Nanobody design against the ImmA/IrrE family metallo-endopeptidase of Timonella senegalensis

The surface that this nanobody covers on the Timonella senegalensis ImmA/IrrE family metallo-endopeptidase is made up of several helices, a short strand and neighboring loops. All structures and outcomes described here are model predictions, untested by experiment.

Target sequence: MHNLLAHAASLGCRVYFFPMPDDWEGYFDSSDAIVINSRMTEPYQREVLAHELGHAWHGHDWRHPHDQERDERQADLYAARLLISPTEYALAEAICEHPAAIARELAISTDLVTIWQDWLHRQRIPA

Starting nanobody: EVQLVESGGGLVQTGDSLRLSCAASGSVSIRRNAAWFRQAPGKQRELVARVKLFGRTDYADFAKVRFTISRDTAKQTVYLQMSSLRPEDTAVYYCAVLQGPQEYWGQGTQVTVSS

The predicted pose of the binder on its target:
């Protein structure tokens, strides 16, 4: 959590933790505030915060989306690259290559590992 | 313009399985979240299952064991696999997505479970 809050500060974002309804995880206000649902587990709060930092970095505005699927995909990738160290990934992969096993070693959601793997694969394919 | 379209409903017998599908189109994306709700005649609409960011899920107690929500972002489609169906599961099933403060709802698909 500490590293993510420092990253938020580097983007000029303030992070607020408030209890929210179960169907809300959090959001970026399109300016300089991120709200995270304090009712979620701490590991999930970190994942949601990393995703919202992706919206802040890209300057996404939910009121005027150009392409919602693209914006969410960009934020997902940003979160994966923020939360996954290439060195720690390589160590986890050496133990077991299955995405769920890697996710357990890294203590993150399997979807984030899959997003990271897809990104890595594309870096290795010529344009 | 219709942005969420449910399909796969119908008449089945107690104990049967059924898979519902919800296709998203236009500016609506199911990547962040999607949910299935149901409404039986004379009852309030209730959550069945929700898939959230990075694959996290919520299930109503009645659905916990018998139903599975999943999604395929490449196809922009959300599924509800229902098994061991009971007459109490008879309802119109709706797909829903939150996009910012905006709620998007499908038209619904009827599921009827006979004794």
């Amino acid at each position: 959590m500490h590293n993510l809050l420092a990253h938020a500060a580097s983007l000029g974002c303030r992070v607020y933790f408030f209890p929210m309804p179960d169907d809300w995880e959090g959001y970026f206000d399109s300016s300089d505030a991120i709200v995270i649902n304090s009712r979620m587990t701490e590991p999930y709060q970190r994942e949601v915060l990393a995703h919202e930092l992706g919206h802040a970095w890209h300057g996404h505005d939910w009121r005027h989306p150009h392409d919602q699927e693209r914006d969410e995909r960009q934020a997902d990738l940003y979160a994966a690259r923020l939360l996954i160290s290439p060195t720690e990934y390589a160590l986890a992969e050496a133990i077991c290559e299955h995405p769920a096993a890697i996710a357990r070693e890294l203590a993150i959601s399997t979807d984030l590992v899959t997003i990271w793997q897809d990104w890595l694969h594309r870096q290795r394919i010529p344009a | 313009e219709v942005q969420l379209v449910e399909s796969g409903g119908g008449l089945v017998q107690t104990g049967d399985s059924l898979r519902l599908s919800c296709a998203a189109s236009g500016s609506v994306s199911i990547r962040r979240n999607a949910a299935w709700f149901r409404q039986a005649p004379g009852k309030q609409r209730e959550l069945v299952a929700r898939v959230k960011l990075f694959g996290r899920t919520d299930y109503a107690d009645f659905a916990k064991v018998r139903f599975t929500i999943s999604r395929d972002t490449a196809k922009q489609t959300v599924y509800l696999q229902m098994s061991s169906l009971r007459p109490e599961d008879t309802a119109v099933y709706y797909c829903a997505v939150l996009q910012g403060p905006q709620e998007y709802w499908g038209q619904g698909t009827q599921v009827t479970v006979s004794s």

Residues are numbered sequentially along each chain, without an antibody numbering scheme. Every mutation is in the binder, and each round is built on and compared with the incumbent, the best design so far.

Round 1 combines p.Leu53Gly and p.Phe54Leu in CDR2 with p.Pro101Ile in CDR3. Leu53 rests on target Val48 and His51, Phe54 sits among target Glu47, His51, Asp76, Ala79, Leu112 and Ile115, and Pro101 meets target Trp62. The variant is far inferior by the score. The model cannot place it reliably, perhaps because two smaller side chains leave a pocket between helices underfilled.

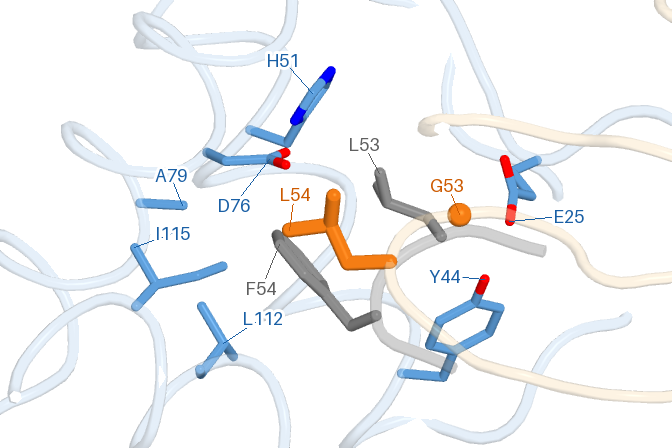
p.Phe54Leu and p.Leu53Gly are overlaid on the incumbent's pose near target His51, Leu112 and Ile115, with old side chains gray, new ones orange and target residues blue. In every panel, a dashed line is a polar contact in that particular model; some don't hold up in repeat predictions, and the text doesn't count them.

Round 2 tries p.Ser29Trp, p.Leu53Val and p.Phe54Asn, changing the same CDR2 pair and a CDR1 serine that touches target Gln68 and hydrogen-bonds to Glu69. This is predicted to weaken binding greatly, and no dependable pose emerges. A polar asparagine is probably a poor substitute for the ring, though the other mutations may contribute.

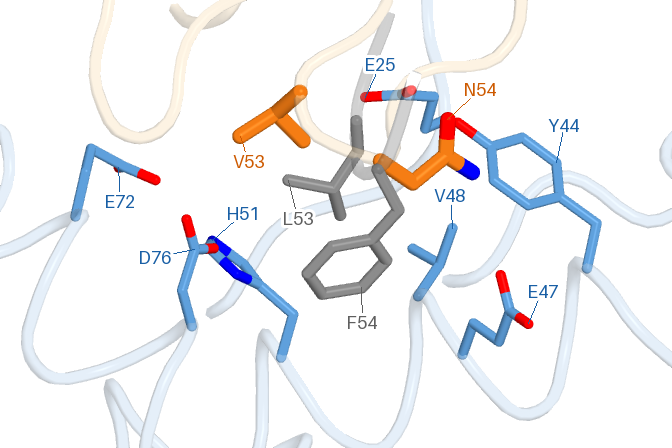
p.Phe54Asn and p.Leu53Val are overlaid on the incumbent's pose beside target Glu47, Val48 and His51.

Round 3 pairs p.Arg32His in CDR1 with p.Leu98Ala in CDR3. Arg32 forms salt bridges with target Glu25 and Glu52 and a hydrogen bond to the Gly26 backbone, while Leu98 leans on target Asp23. The predicted effect is negative. His32 hydrogen-bonds to target His51 and Glu72 instead, and Ala98 has no stable partner. Shorter and mostly neutral, histidine seems unable to replace arginine between the glutamates.

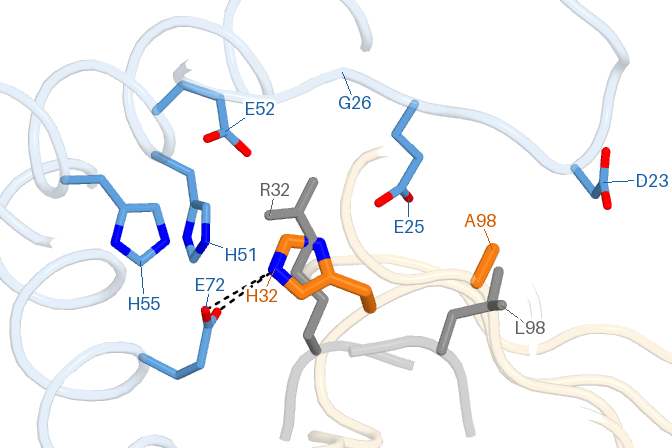
p.Arg32His and p.Leu98Ala appear with target Asp23, Glu25, His51, Glu52 and Glu72.

Round 4 revisits both positions with p.Arg32Tyr and p.Leu98Gly, adding p.Lys52Ser where a CDR2 lysine lies against target Glu25. The combination is computed to be highly unfavorable. Its placement is uncertain, but removing two positive charges from beside an acidic patch is a plausible cause.

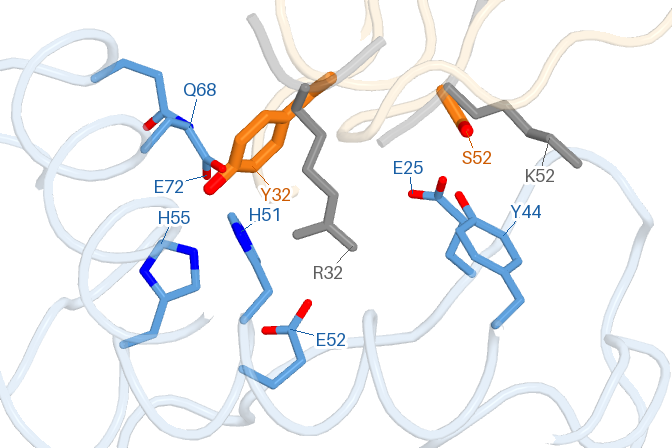
p.Arg32Tyr and p.Lys52Ser are overlaid on the incumbent's pose near target Glu25, Tyr44 and Glu52.

Round 5 makes p.Lys52Ile, p.Asp58Glu and p.Pro101Gly. Lys52 and Pro101 contact target Glu25 and Trp62 respectively, and Asp58 in CDR2 only grazes target Asp22. These mutations are expected to reduce affinity sharply. With no trustworthy pose, the loss of the lysine, shared with round 4, is only a suspect.

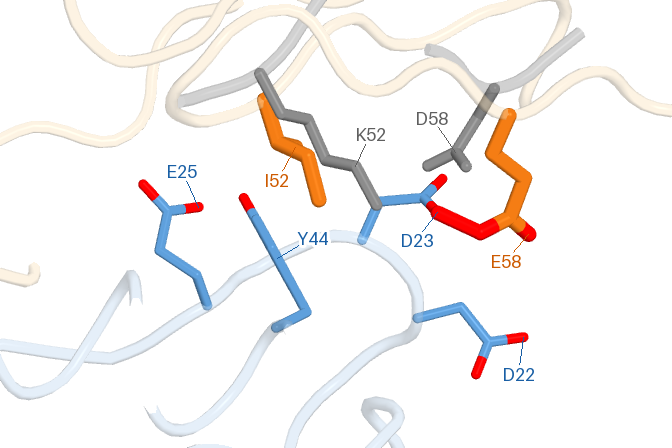
p.Lys52Ile and p.Asp58Glu are shown with target Asp22, Asp23, Glu25 and Tyr44.

Round 6 introduces p.Ser29Glu and p.Arg56Asn. Ser29 hydrogen-bonds to target Glu69, while Arg56 in CDR2 lies on target Tyr44 and pairs with Glu47. The predicted effect is strongly negative, and the model settles on no clear arrangement. Electrostatics may be responsible, since an acid arrives beside one target glutamate as another loses its positive partner.

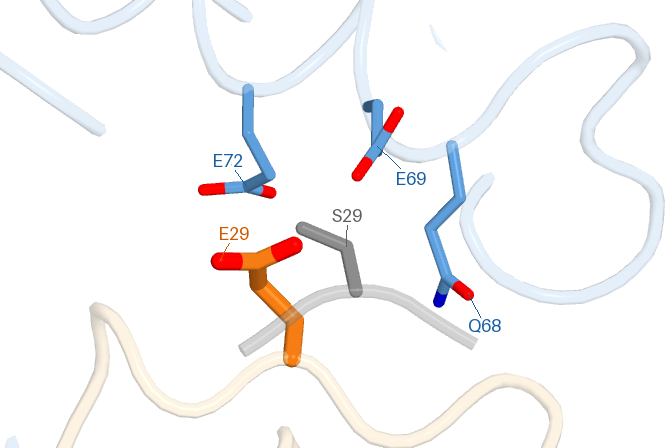
p.Ser29Glu is drawn beside target Gln68, Glu69 and Glu72.

Round 7 rewrites a stretch of CDR2 with p.Phe54Gly, p.Gly55His and p.Arg56Leu. Between the pocket-filling Phe54 and the salt-bridging Arg56, Gly55 hydrogen-bonds through its backbone to target Asp111. By the score, the result is much inferior. It has no reliable pose; the pocket presumably empties, and histidine may not fit where glycine does.

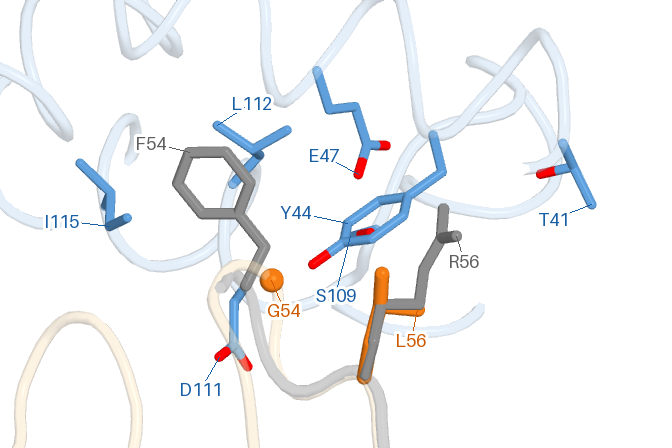
p.Phe54Gly and p.Arg56Leu are overlaid on the incumbent's pose near target Tyr44, Glu47, Leu112 and Ile115.

Round 8 applies p.Leu53Arg and p.Phe54Tyr to the two residues resting on target His51. The pair is predicted to weaken binding severely, leaving the complex unresolved. A charge and a hydroxyl may both be costly to bury here, although their effects cannot be separated.

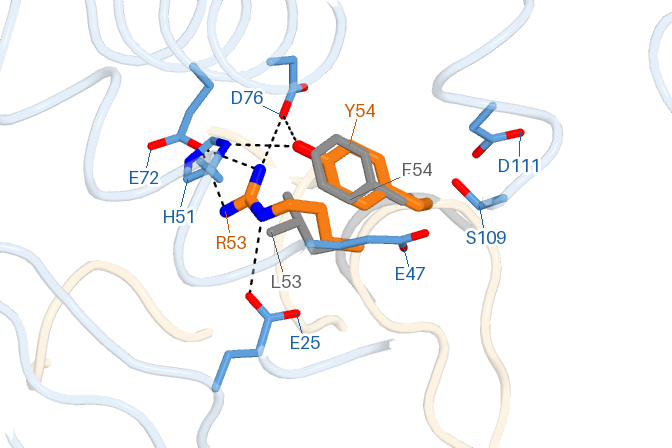
p.Phe54Tyr and p.Leu53Arg appear among target Glu47, His51, Asp76 and Asp111.

Round 9 brings p.Arg56Tyr and p.Gly100Arg. Arg56 contacts target Tyr44 and Glu47, whereas Gly100 in CDR3 just brushes target Trp24 and Trp62. The change is computed to be favorable, and both mutations enter the incumbent. Tyr56 lies against target Tyr44, Glu47 and Ser109, with a hydrogen bond to Glu47 replacing the salt bridge. Arg100 forms a salt bridge with target Asp23 and rests on Trp24. Either larger contact surface could explain the gain.

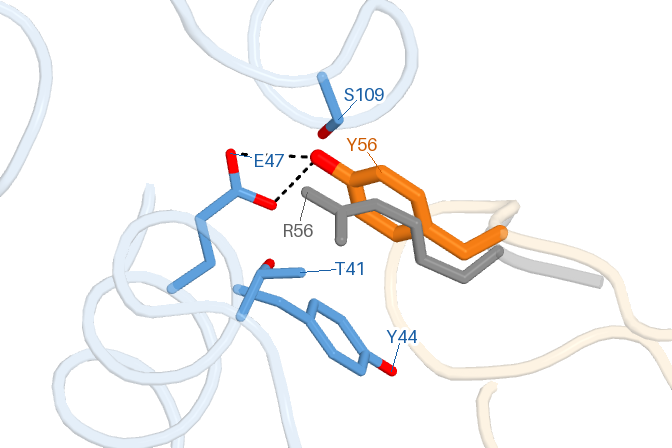
p.Arg56Tyr is shown with target Thr41, Tyr44, Glu47 and Ser109.

Round 10 tests p.Ser29Lys and p.Arg31Trp in CDR1. Ser29 now nestles against target Gln68, Glu69 and Glu72, and Arg31 forms salt bridges with target Glu69 and Asp76 despite nearby Arg73. The pair is expected to reduce affinity. Lys29 hardly reaches target Gln68, and Trp31 lies on target Gln68 and Glu72. Added bulk apparently does not repay the lost polar bonds.

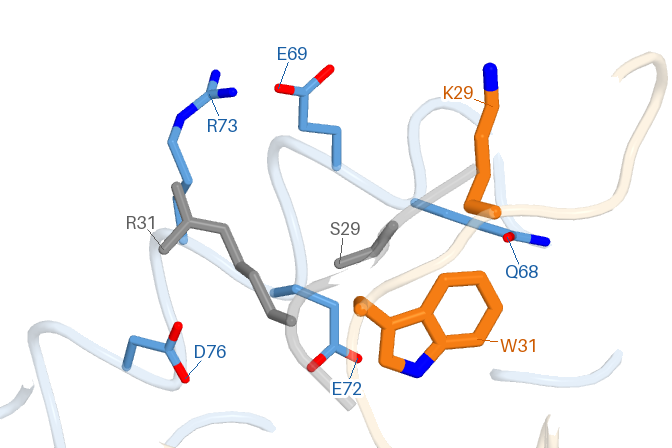
p.Arg31Trp and p.Ser29Lys are drawn with target Gln68, Glu69, Glu72, Arg73 and Asp76.

Round 11 combines p.Arg32His with the reversion p.Arg100Gly. Arg32 pairs with target Glu25 and Glu52, and Arg100 with target Asp23. The predicted effect is large and negative. His32 contacts target His51 and Glu72, while Gly100 only skims target Trp24 and Tyr27. Losing salt bridges at both sites likely explains the drop.

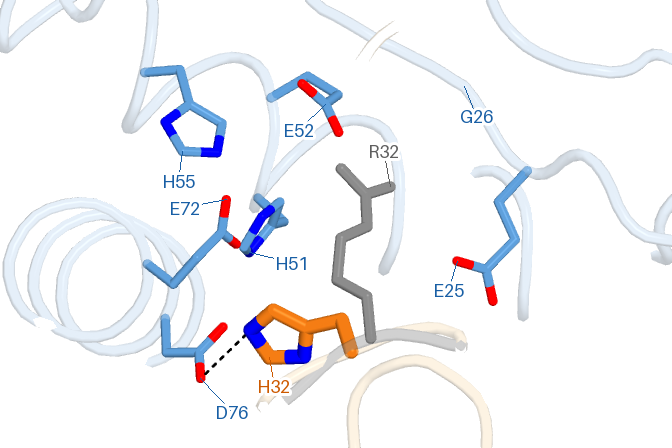
p.Arg32His appears with target Glu25, His51, Glu52 and Glu72.

Round 12 makes p.Asn33Thr in CDR1 and p.Glu103Tyr in CDR3. Asn33 hydrogen-bonds to the backbone of target Asp23, and Glu103 has no lasting contact. This variant is superior by the score and becomes the incumbent. Thr33 keeps the backbone bond, while Tyr103 rests on target Asp23 and hydrogen-bonds to it. Replacing an idle acid with a hydrogen-bond donor plausibly suits this acidic loop, though threonine may also help.

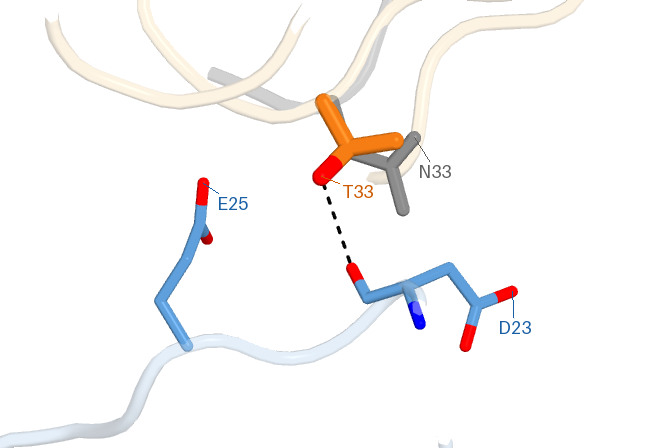
p.Asn33Thr is shown beside target Asp23 and Glu25.

Round 13 tries p.Arg50Ser and p.Tyr56Val in CDR2. Arg50 lies against target Asp22 and Asp23, and Tyr56 spans target Tyr44, Glu47 and Ser109. Together they are predicted to weaken binding. Ser50 makes no persistent contact and Val56 retains only target Tyr44, suggesting that the replacements are too short.

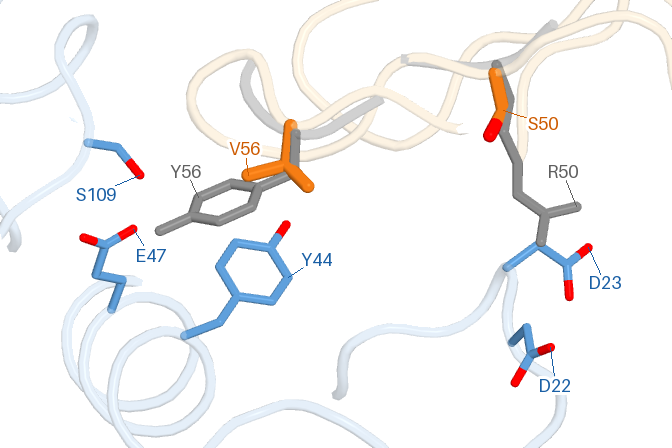
p.Tyr56Val and p.Arg50Ser are drawn with target Asp22, Asp23, Tyr44, Glu47 and Ser109.

Round 14 introduces p.Ile30Lys in CDR1 and p.Lys52Asn. Both old residues make only glancing contacts here, Ile30 with target Glu69 and Lys52 with target Asp22, Glu25 and Tyr44. The outcome is computed to be very unfavorable. Lys30 finds no steady partner, Asn52 engages target Tyr44 and Glu47, and the binder shifts, costing Ser29 and Arg31 contacts with target Glu69. One or both old residues may help set the binder's orientation.

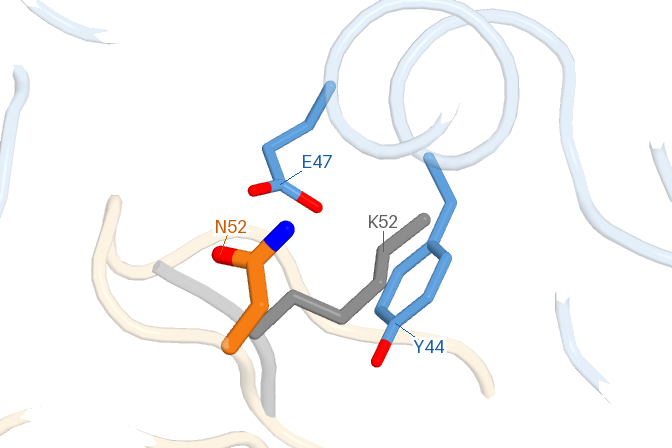
p.Lys52Asn appears near target Tyr44 and Glu47, with the incumbent overlaid on the new pose.

Round 15 pairs p.Leu98Glu with p.Arg100Met. Leu98 touches target Asp23 and Trp24; Arg100 now lies along target Trp24, Tyr27 and Trp62 and hydrogen-bonds to the Phe28 backbone. The predicted effect is roughly neutral, so the incumbent stays. Met100 keeps the same aromatic neighbors, and Glu98 touches target Trp24 but approaches the like-charged Glu25. Length may matter more than charge at binder position 100, unless the two mutations offset each other.

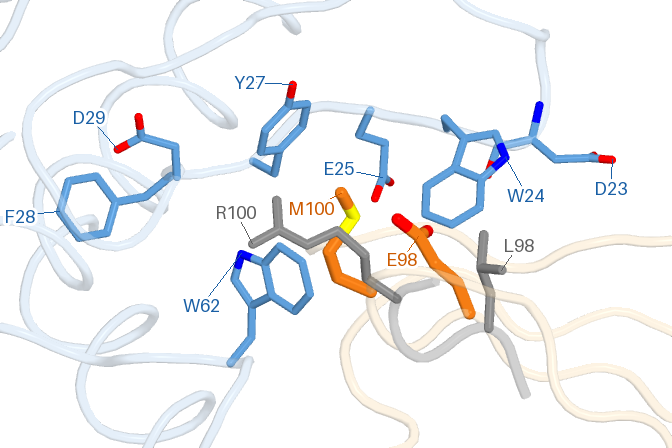
p.Arg100Met and p.Leu98Glu are shown with target Trp24, Glu25, Tyr27 and Trp62.

Round 16 tests p.Ile30Arg and p.Gly55Tyr, at residues that respectively graze target Glu69 and make a backbone hydrogen bond to target Asp111. They are expected to reduce affinity greatly, and no credible pose results. As in round 7, a ring replacing Gly55 may crowd the interface, although Ile30 could also be supporting its own loop.

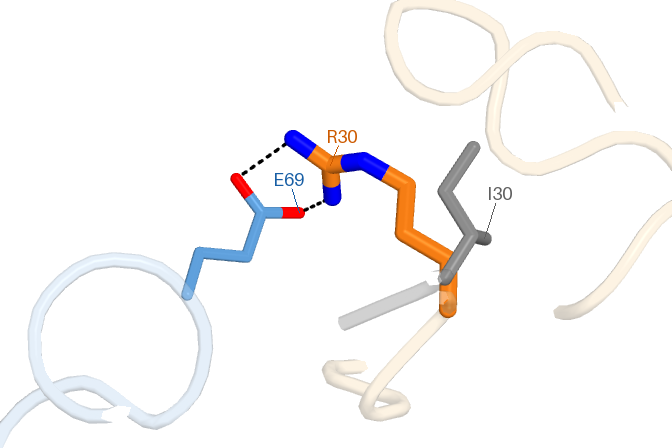
p.Ile30Arg is drawn beside target Glu69.

Round 17 makes p.Arg31Glu and p.Tyr56Asp. Arg31 bridges target Glu69 and Asp76, and Tyr56 hydrogen-bonds to target Glu47. The variant is far inferior by the score and cannot be positioned with confidence. Repulsion is the likely reason, as both new carboxylates would face target acids.

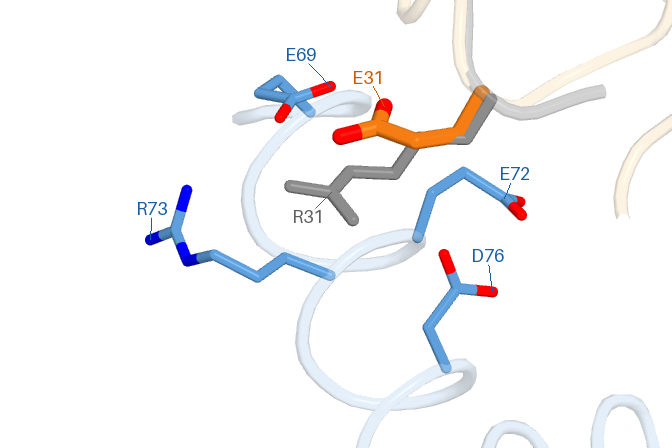
p.Arg31Glu is overlaid on the incumbent's pose near target Glu69, Glu72, Arg73 and Asp76.

Round 18 combines p.Asp58Glu, p.Leu98Gly and p.Pro101Leu. Asp58 has no stable contact, Leu98 rests on target Asp23 and Trp24, and Pro101 now only brushes target Trp24 and Trp62. The set is predicted to strengthen binding, and all three mutations are kept. Leu101 settles against target Met20, Trp24 and Tyr27, while Glu58 and Gly98 scarcely meet the target. The new hydrophobic packing is the likeliest benefit, though it is not isolated. That Gly98 and Glu58 are tolerated here adds to the suspicion that losing Lys52 matters in rounds 4 and 5.

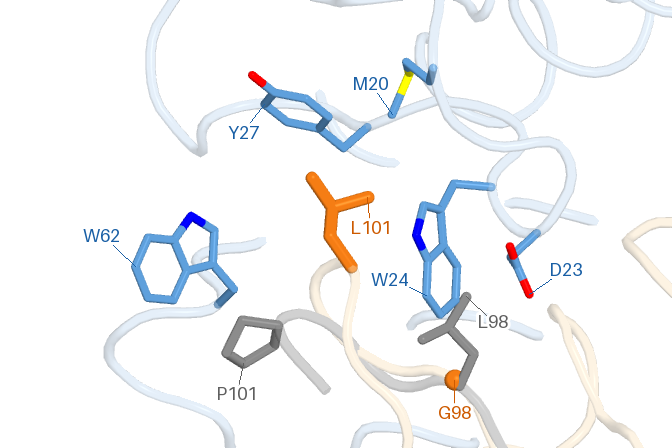
p.Pro101Leu and p.Leu98Gly appear with target Met20, Asp23, Trp24, Tyr27 and Trp62.

The best design overall is the round 18 variant, carrying p.Asn33Thr, p.Arg56Tyr, p.Asp58Glu, p.Leu98Gly, p.Gly100Arg, p.Pro101Leu and p.Glu103Tyr. It is far superior to the start by the score, and its interface is predicted with confidence.

Final nanobody: EVQLVESGGGLVQTGDSLRLSCAASGSVSIRRTAAWFRQAPGKQRELVARVKLFGYTEYADFAKVRFTISRDTAKQTVYLQMSSLRPEDTAVYYCAVGQRLQYYWGQGTQVTVSS

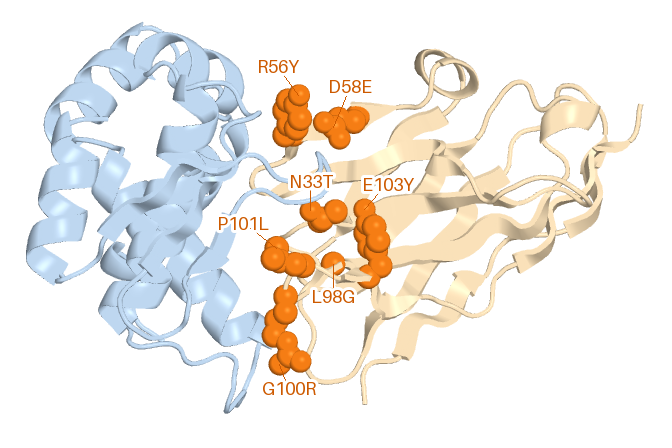
The whole final complex is shown with the target pale blue, the binder pale orange and the side chains that differ from the start as orange spheres.

Against this target, the predictions favor a hydrophobic CDR2 tip surrounded by partners for acidic residues, though every round changes several positions and individual roles remain inferences. Binder Leu53 and Phe54 fill the site around target Val48, His51, Leu112 and Ile115, with Gly55 next to target Asp111. Binder Arg31 pairs with target Glu69 and Asp76, and Arg32 with target Glu25 and Glu52, while the small Ser29 hydrogen-bonds to target Glu69. Long, basic Arg50 and Lys52 suit the target's acidic loop from Asp22 to Glu25.

The predicted gains lie around that core: tyrosine at binder position 56 against target Tyr44, a long side chain at 100 and leucine at 101 on the target's aromatic patch, and Thr33 and Tyr103 hydrogen-bonding to target Asp23. The predictions disfavor variants that shrink the Leu53 and Phe54 pair or make it more polar, add bulk at binder position 29 or 55, put a basic residue at 30, strip the basic residues from 31, 32, 50 or 52, or turn new acids toward target Glu47, Glu69 and Asp76.